The target was a DUF3788 family protein from Phocaeicola paurosaccharolyticus.

Target sequence: MEEKVLSIKEIFPNDEVLENILGKSYIAFSELRERLSEYNIIPEWTFYNDTKCWLCKLLLKKKNLAWLSANEGSFIVTCYFLERHLEDVEKSPISQTTKEAFYVSKSWGKLTPMTIVTSGETINNDIIEMILLKKTLK

Starting minibinder sequence: NSEKFVDKKEAKELAREFLKLFPPDPFDPDVFVDYLQDDKGFSEDQAYKIAEKVSEEEGQEIRQEVLANQ

Structure prediction before any mutation:
Amino acid sequence: MEEKVLSIKEIFPNDEVLENILGKSYIAFSELRERLSEYNIIPEWTFYNDTKCWLCKLLLKKKNLAWLSANEGSFIVTCYFLERHLEDVEKSPISQTTKEAFYVSKSWGKLTPMTIVTSGETINNDIIEMILLKKTLK
Amino acid sequence: NSEKFVDKKEAKELAREFLKLFPPDPFDPDVFVDYLQDDKGFSEDQAYKIAEKVSEEEGQEIRQEVLANQ
């Protein structure tokens, strides 16, 4: 059983809404937002009718580098990498734990997600590293 | 390069084929561009031109259709 958050189209996920949903992890979300802004990477929330919830793109200009979704008390950041990017992932400073989980993840065609969950007050620095890696890849 | 011109109808069919892989996130033009290059073999320039023909709204509509048929 799962409880879906941010499921009301008329309620935009502003800071107050996000703080209520994320609880302690709102501190980590705020840190992430601030650090990404240094690279001009900006969150954009959209309500998606098929999922019946708000989801967030982490955008550099018009390019989506990663998805962010909220759960009660936590958030998830997902980057998609291609089969041809596997060597770049391996050479990156992303932790081995995150890399190992990525290597066994289900692929969709040649696309494989790297997924990091945050449920505490601090982010896993791997989130920054995977987004920056995605930013550099063609 | 106009050699492999893809019109809007064909671009939408390619988006449908991509979305039938059933990726967990909504239609994303950048992920679609990646699919077009690596899975279908289009050049980067052609992949972007194809993706431009499918608005995010149109891609979302196609995704809803694909999900409804599964």
């Amino acid at each position: 059983m799962e409880e879906k958050v941010l499921s009301i189209k008329e309620i935009f996920p502003n800071d107050e809404v996000l703080e209520n949903i994320l609880g302690k992890s709102y501190i980590a979300f705020s840190e992430l937002r601030e650090r990404l802004s240094e690279y001009n990477i900006i969150p954009e929330w959209t309500f998606y009718n098929d999922t019946k919830c708000w989801l967030c793109k982490l955008l550099l200009k018009k390019k989506n580098l990663a998805w962010l979704s909220a759960n009660e008390g936590s958030f998830i950041v997902t980057c998609y990498f291609l089969e041809r990017h596997l060597e770049d992932v391996e050479k990156s400073p992303i932790s081995q734990t995150t890399k190992e989980a990525f290597y066994v993840s289900k692929s969709w065609g040649k696309l494989t997600p790297m997924t990091i969950v945050t449920s505490g007050e601090t982010i896993n620095n791997d989130i920054i590293e995977m987004i920056l890696l995605k930013k550099t890849l063609k | 390069n106009s050699e492999k011109f893809v019109d809007k109808k064909e671009a939408k069919e390619l988006a449908r084929e991509f979305l039938k892989l059933f990726p967990p996130d909504p239609f994303d033009p950048d992920v679609f561009v990646d699919y077009l290059q690596d899975d279908k073999g289009f050049s980067e320039d052609q992949a972007y031109k194809i993706a431009e023909k499918v608005s995010e709204e149109e891609g979302q509509e196609i995704r809803q259709e694909v999900l409804a048929n599964q």

All structures and outcomes described here came from predictions of the interface, with no affinity measured.

## Mutant 1

The starting design, the first reference, received p.Asp28Glu + p.Gln37Val. Binder loop residue Asp28 hydrogen-bonded to target Asn64 and Trp67, while Gln37, in binder helix 2, grazed target Arg84. The calculation strongly disfavored the pair and gave no reliable bound structure. Disturbed loop hydrogen bonds were a possible cause, as was valine's poor fit to helices.

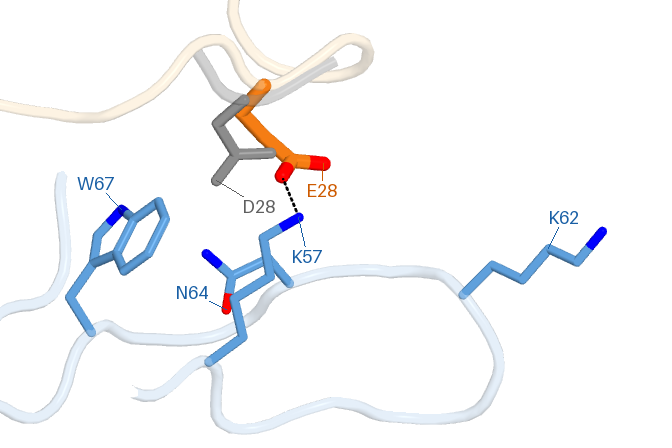
The p.Asp28Glu site, with the old side chain gray, the new one orange, and target Lys57, Lys62, Asn64 and Trp67 blue. Each close-up shows one of several predicted models, with close polar atoms joined by dashes; the text goes by what most predictions agree on, which may be fewer bonds.

## Mutant 2

The mutation p.Asp38Glu lengthened an acid in binder helix 2. Asp38 lay against target Leu82, Arg84 and Lys110, forming a salt bridge to the arginine and a backbone hydrogen bond to the lysine. This mutant was strongly disfavored and could not be placed with confidence. Since the charge was conserved, the extra methylene probably mispositioned the carboxylate.

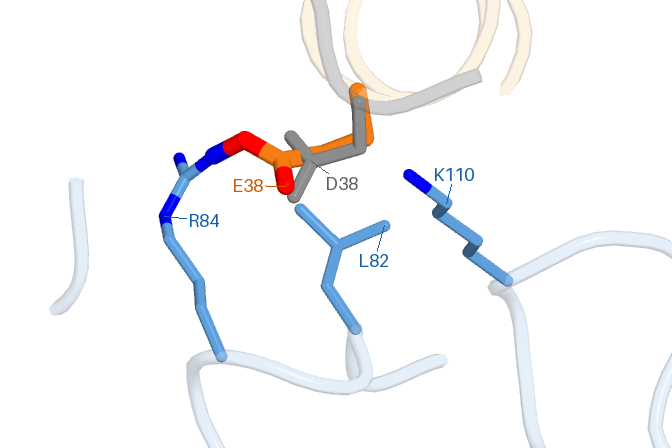
The p.Asp38Glu site beside target Leu82, Arg84 and Lys110.

## Mutant 3

In the binder loop, p.Pro24Met replaced a proline resting on target Trp108. The change was heavily disfavored, leaving the binding mode uncertain. Proline restricts the backbone and fits well against aromatic rings, and flexible methionine may have sacrificed both advantages.

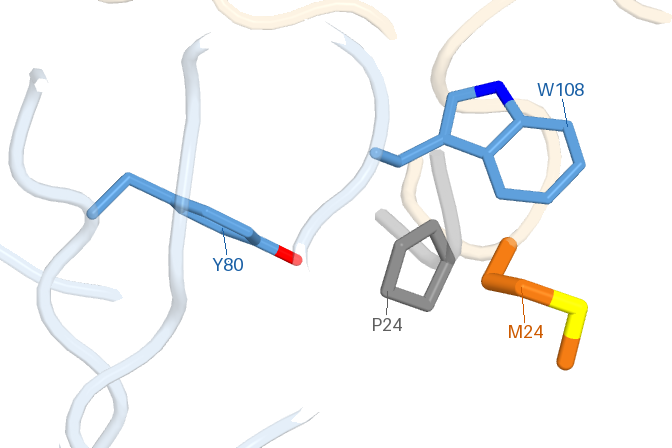
The p.Pro24Met site with target Tyr80 and Trp108.

## Mutant 4

Here p.Asp28Glu was made alone, at the binder loop residue that hydrogen-bonded to target Asn64 and Trp67. The calculation strongly disfavored it, and no dependable complex emerged. This mutation was thus sufficient for a loss like that of mutant 1, perhaps because only the shorter acid fitted this close to the target.

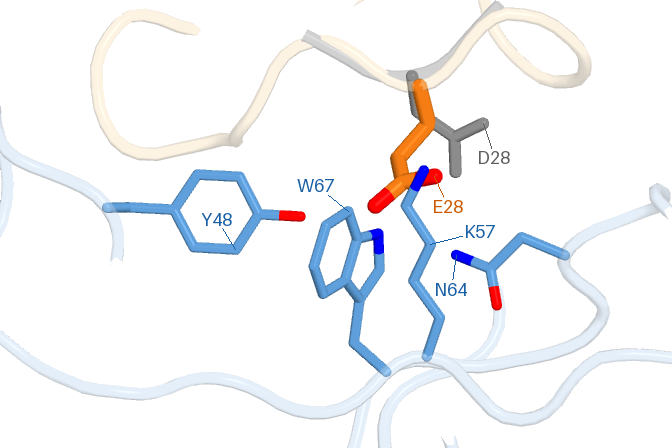
The p.Asp28Glu mutant laid onto the reference pose, with target Tyr48, Lys57, Asn64 and Trp67.

## Mutant 5

The pair p.Phe22Leu + p.Pro23Ser altered adjacent binder loop residues, each only brushing target Trp108. It was disfavored, with no trustworthy placement on the target. Such faint contacts did not explain the loss, although the aromatic ring or the proline may have helped shape the loop.

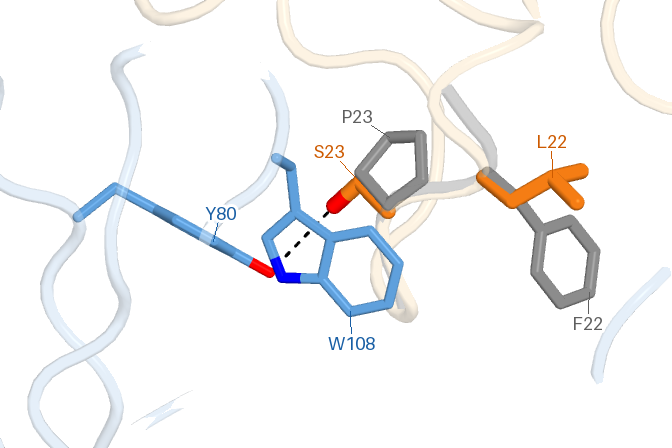
The p.Phe22Leu + p.Pro23Ser sites near target Tyr80 and Trp108.

## Mutant 6

With p.Asp38Gln, a neutral amide replaced the binder helix 2 acid that paired with target Arg84. The calculation disfavored this by a wide margin and left the contacts unresolved. Together with the glutamate result, it suggested a need for aspartate's short reach; the value of the charge could not be separated from that of length.

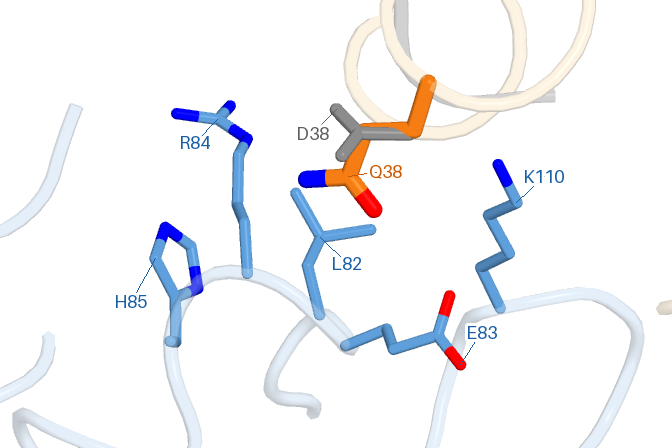
The p.Asp38Gln mutant laid onto the reference pose, near target Leu82, Arg84 and Lys110.

## Mutant 7

Next came p.Pro29Tyr + p.Glu56Met. Binder Pro29, in helix 2, skimmed target Lys57, and binder Glu56, in helix 4, formed a salt bridge with the same lysine. The mutant was disfavored.

The binder shifted, with its Met56 meeting target Tyr48 and its Tyr29 finding no stable partner. Binder Asp28 traded hydrogen bonds to target Asn64 and Trp67 for one to Tyr48. The new packing apparently failed to repay the lost polar contacts.

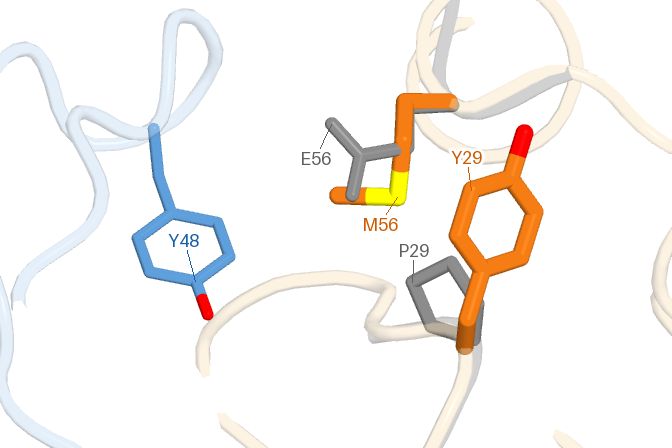
The p.Pro29Tyr + p.Glu56Met sites with target Tyr48, the old binder laid onto the new pose.

## Mutant 8

The mutations p.Asp25His + p.Gln64Glu changed the binder's loop and helix 4. Asp25 touched target Trp67 and Tyr80, hydrogen-bonding to the latter, whereas binder Gln64 scarcely reached target Asn49 and Asp50. Strongly favored by the calculation, this mutant became the reference.

Binder His25 kept the old contacts and added target Thr78. Binder Glu64 lay against target Asp50, and binder Leu21 gained packing with target Trp108. An imidazole plausibly suited the aromatic patch better than a carboxylate, which is costly to remove from water, but neither mutation was tested alone.

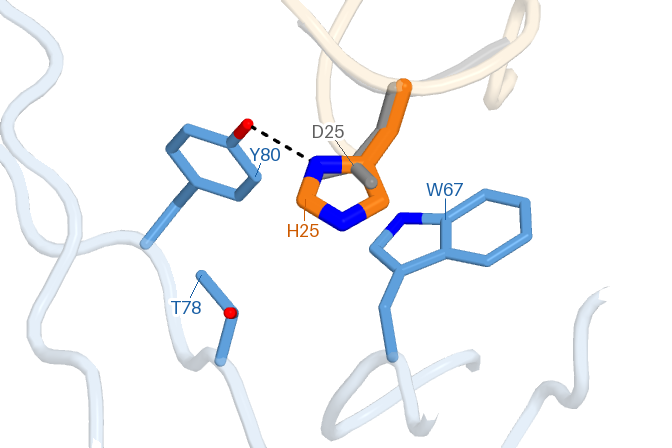
The p.Asp25His site among target Trp67, Thr78 and Tyr80.

## Mutant 9

The new reference received p.Pro23Ala + p.Arg63Gln. Binder loop residue Pro23 lightly touched target Trp108, and Arg63, in binder helix 4, formed a salt bridge with target Asp50. The combination was sharply disfavored and yielded no reliable complex. Losing the charge pair, loosening the loop, or both could have been responsible.

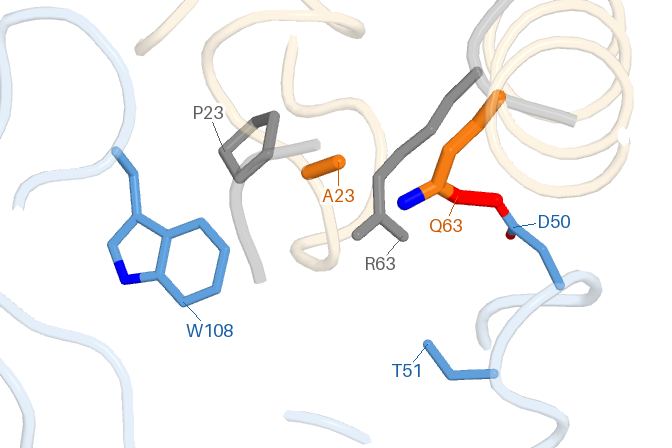
The p.Pro23Ala + p.Arg63Gln sites with target Asp50, Thr51 and Trp108.

## Mutant 10

The mutation p.His25Gly removed the binder loop side chain lying against target Trp67, Thr78 and Tyr80. The calculation strongly disfavored it and could not settle on a bound arrangement. Glycine offers neither a ring nor a side-chain hydrogen bond, so it probably left the patch unfilled while making the loop more mobile.

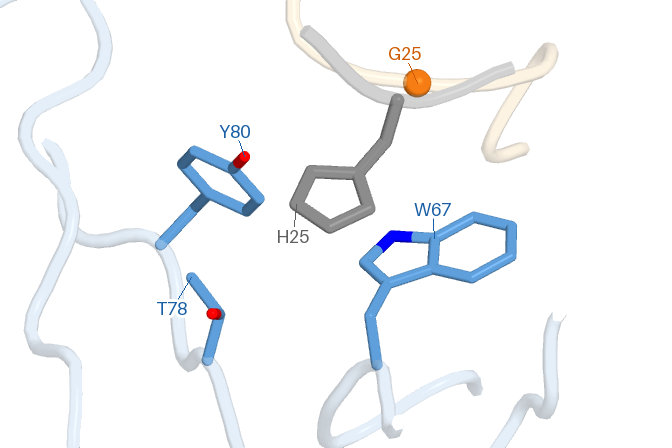
The p.His25Gly site facing target Trp67, Thr78 and Tyr80.

## Mutant 11

Two binder helices changed in p.Asp34Gln + p.Leu67Lys. Asp34, in helix 2, touched target Leu82 and paired with target Lys134; Leu67, in helix 4, leaned on target Asp50. The mutant was heavily disfavored, and its placement was doubtful. Neutralizing the acid may have cost more than a lysine near target Asp50 could return, though either mutation could have done harm.

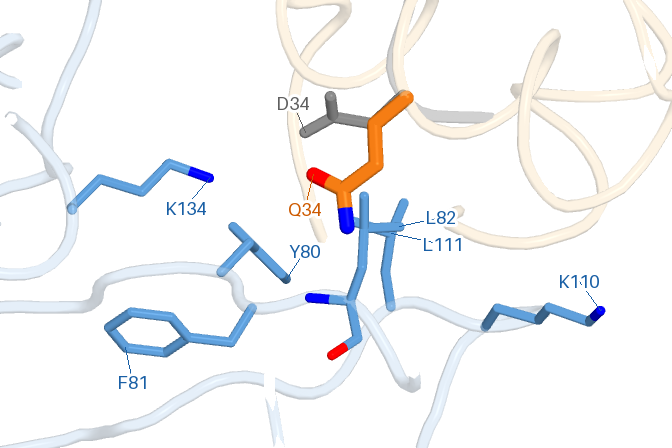
The p.Asp34Gln site laid onto the reference pose, near target Leu82, Lys110 and Lys134.

## Mutant 12

In p.Leu21Met + p.Val31Thr, the first mutation affected a binder helix 1 residue that touched target Trp108 and hydrogen-bonded to it through the backbone. The second affected a helix 2 valine resting on target Leu111. The calculation favored the pair, and both were carried into the reference.

Binder Met21 kept its contacts and also reached target Gly109, while binder Thr31 preserved the valine's packing. Binder Asp28 lost its hydrogen bond to target Asn64 but gained a salt bridge to target Lys57, and binder Glu64 gained a hydrogen bond to target Asn49. Methionine's reach or these indirect adjustments may have supplied the benefit.

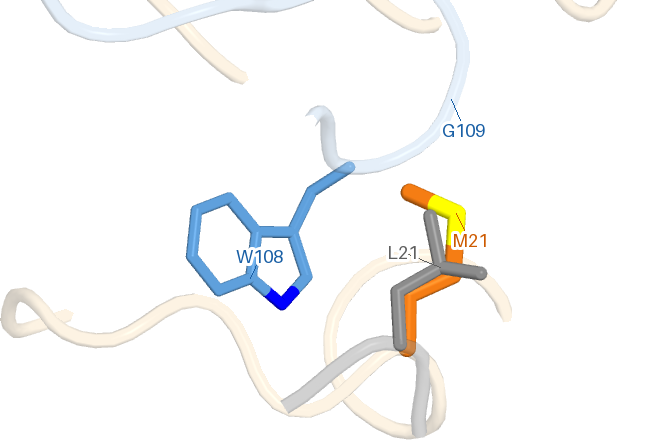
The p.Leu21Met site beside target Trp108 and Gly109.

## Mutant 13

The mutations p.Phe27Met + p.Arg63Thr replaced a binder loop residue that grazed target Lys57 and the helix 4 arginine paired with target Asp50. They were strongly disfavored, with no credible bound structure. As in mutant 9, removal of the salt bridge was a plausible cause, but an accompanying loop mutation again prevented a firm assignment.

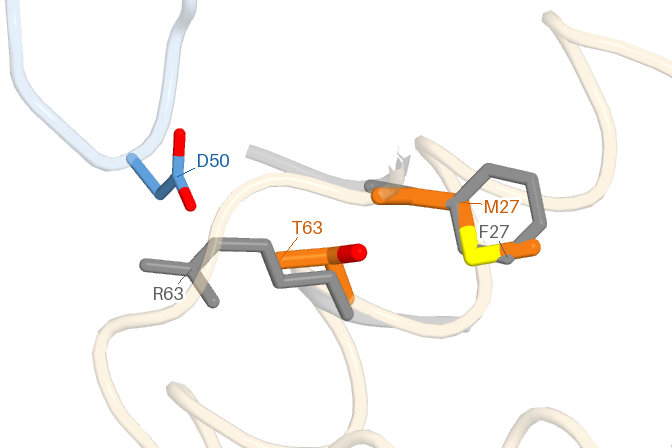
The p.Phe27Met + p.Arg63Thr mutant laid onto the reference pose, with target Asp50.

## Mutant 14

Two binder acids were replaced in p.Glu44Arg + p.Glu56Ala. Binder Glu44, in helix 3, just reached target Lys138, and Glu56, in helix 4, formed a salt bridge to target Lys57. The calculation disfavored the result.

Binder Arg44 touched target Lys138 but brought positive charge near target Lys63 and Arg84, and binder Ala56 made no lasting contact. Both repulsion and the missing salt bridge, also absent in mutant 7, may have contributed.

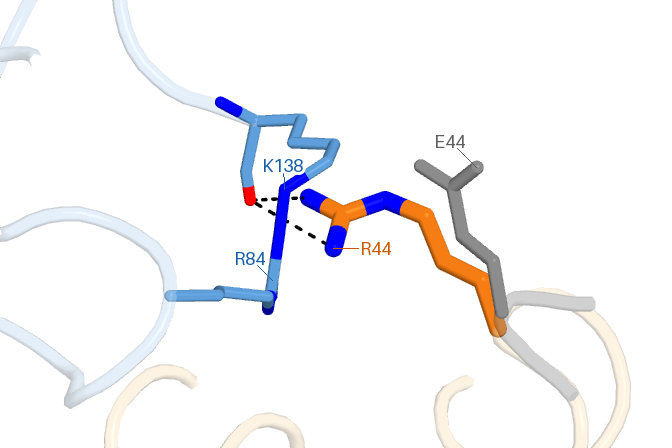
The binder's p.Glu44Arg site with target Arg84 and Lys138.

## Mutant 15

Both charges were conserved in p.Asp39Glu + p.Arg63Lys. Asp39, in binder helix 2, lay against target Gly109 and Lys110 and hydrogen-bonded to the latter's backbone; binder Arg63 paired with target Asp50. The mutant was strongly disfavored.

Binder Glu39 kept the hydrogen bond but left target Gly109, and binder Lys63 kept the salt bridge. Binder Asp38 lost its packing with target Lys110, as did binder Glu64 its hydrogen bond to target Asn49. These modest changes only partly explained so large a penalty.

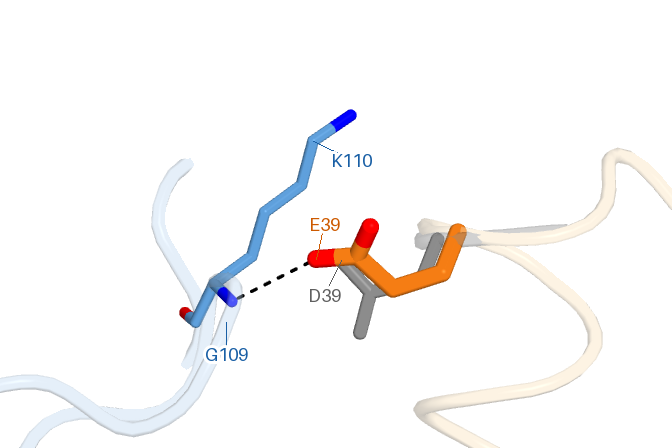
The p.Asp39Glu site against target Gly109 and Lys110.

## Mutant 16

Within binder helix 2, p.Gln37His + p.Asp39Gln changed a residue skimming target Arg84 and the acid bonded to the backbone of target Lys110. The calculation disfavored the pair by a large margin.

Binder His37 remained peripheral, and Gln39 kept its packing without the hydrogen bond. Binder Met21 and Asp38 lost packing with target Trp108 and Arg84, respectively, and the salt bridge from binder Asp28 to target Lys57 disappeared. Alongside mutant 15, this hinted that longer side chains fitted poorly at binder position 39.

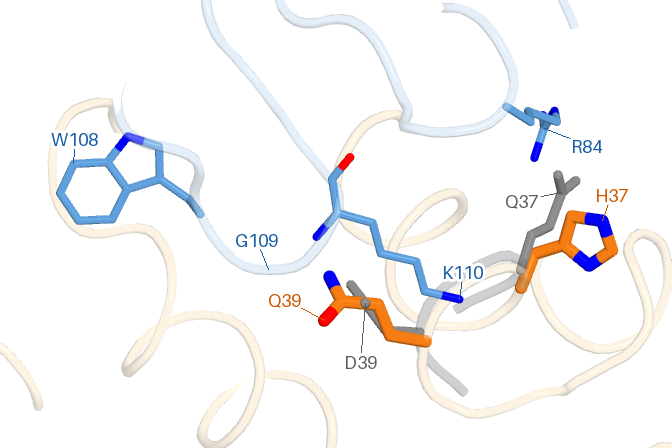
The p.Gln37His + p.Asp39Gln sites with target Arg84, Trp108, Gly109 and Lys110.

## Mutant 17

The mutation p.Gln60Ala shortened a binder helix 4 residue that rested on target Tyr48 and hydrogen-bonded to target Asp50. It was strongly disfavored, and the complex became uncertain. Because alanine suits helices well, the lost side-chain contacts were a likelier cause than a damaged helix.

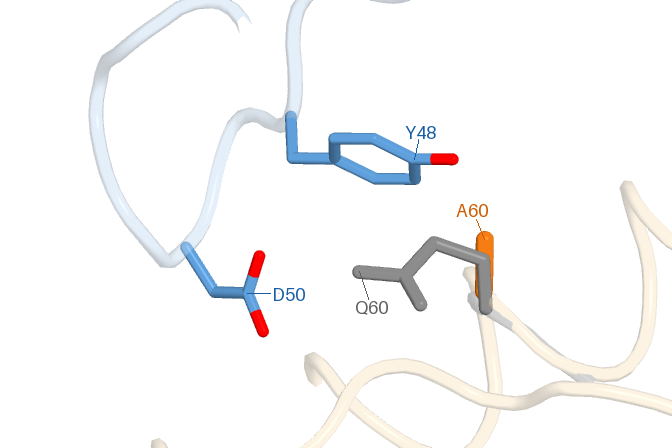
The p.Gln60Ala mutant laid onto the reference pose, with target Tyr48 and Asp50.

## Mutant 18

In binder helix 2, p.Asp30Ser replaced an acid that touched target Lys63 and hydrogen-bonded to the backbone of target Asn64. This mutant was favored by the calculation and became the reference.

Serine retained both contacts, so they did not require a charge. Binder Phe22 now settled against target Tyr80, Trp108 and Leu111, while binder Thr31 lost contact with that leucine. The smaller, neutral residue may have let the loop seat more snugly.

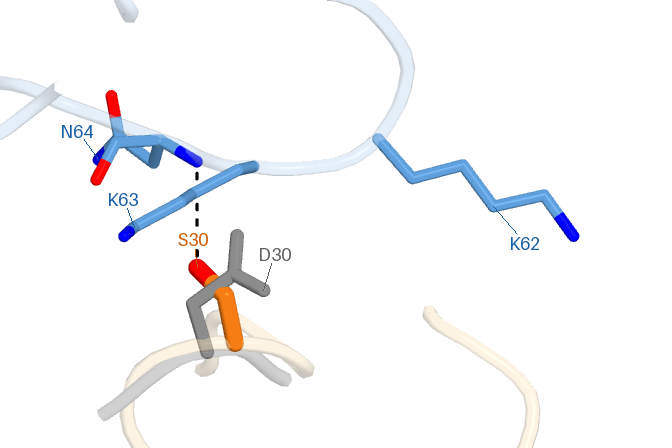
The p.Asp30Ser site beside target Lys62, Lys63 and Asn64.

## The resulting design

The best design overall was mutant 18, carrying p.Leu21Met + p.Asp25His + p.Asp30Ser + p.Val31Thr + p.Gln64Glu. It was strongly favored over the start, and its interface was predicted with confidence.

Final sequence: NSEKFVDKKEAKELAREFLKMFPPHPFDPSTFVDYLQDDKGFSEDQAYKIAEKVSEEEGQEIREEVLANQ

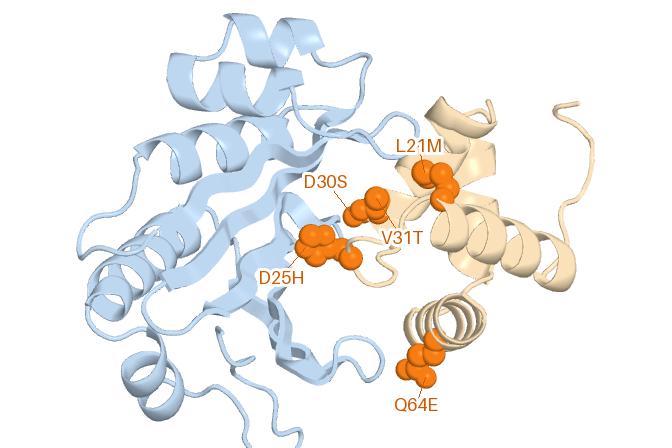
The whole final complex, with the target pale blue, the binder pale orange, and side chains that differ from the start as orange spheres.

The predictions favored a binder loop presenting rings to the target's aromatic residues: Pro24 on target Trp108 and His25 against target Trp67, Thr78 and Tyr80, with further packing from binder Phe22 and the untested Pro26. Nearby, they preferred the short acid Asp28 and the small, neutral Ser30 on the binder. Binder Met21, Thr31 and Glu64, like the introduction of His25, were favored only as members of pairs.

Around this loop, the favored designs matched the target's charges. Binder Asp34, Asp38, Glu44 and Glu56 paired with target Lys134, Arg84, Lys138 and Lys57, respectively, and binder Arg63 with target Asp50. Binder Asp39 held the backbone of target Lys110, and binder Gln60 covered target Tyr48. Among these binder residues, the evidence was firmest for Asp38 and Gln60, which were mutated alone.

The predictions argued against lengthening the binder's interface aspartates, replacing its loop prolines, stripping its side chains at positions 25 or 60, removing salt bridges, or placing positive charge near target Lys63 and Arg84. Conserving charge was not always enough, because side-chain length also had to suit the site.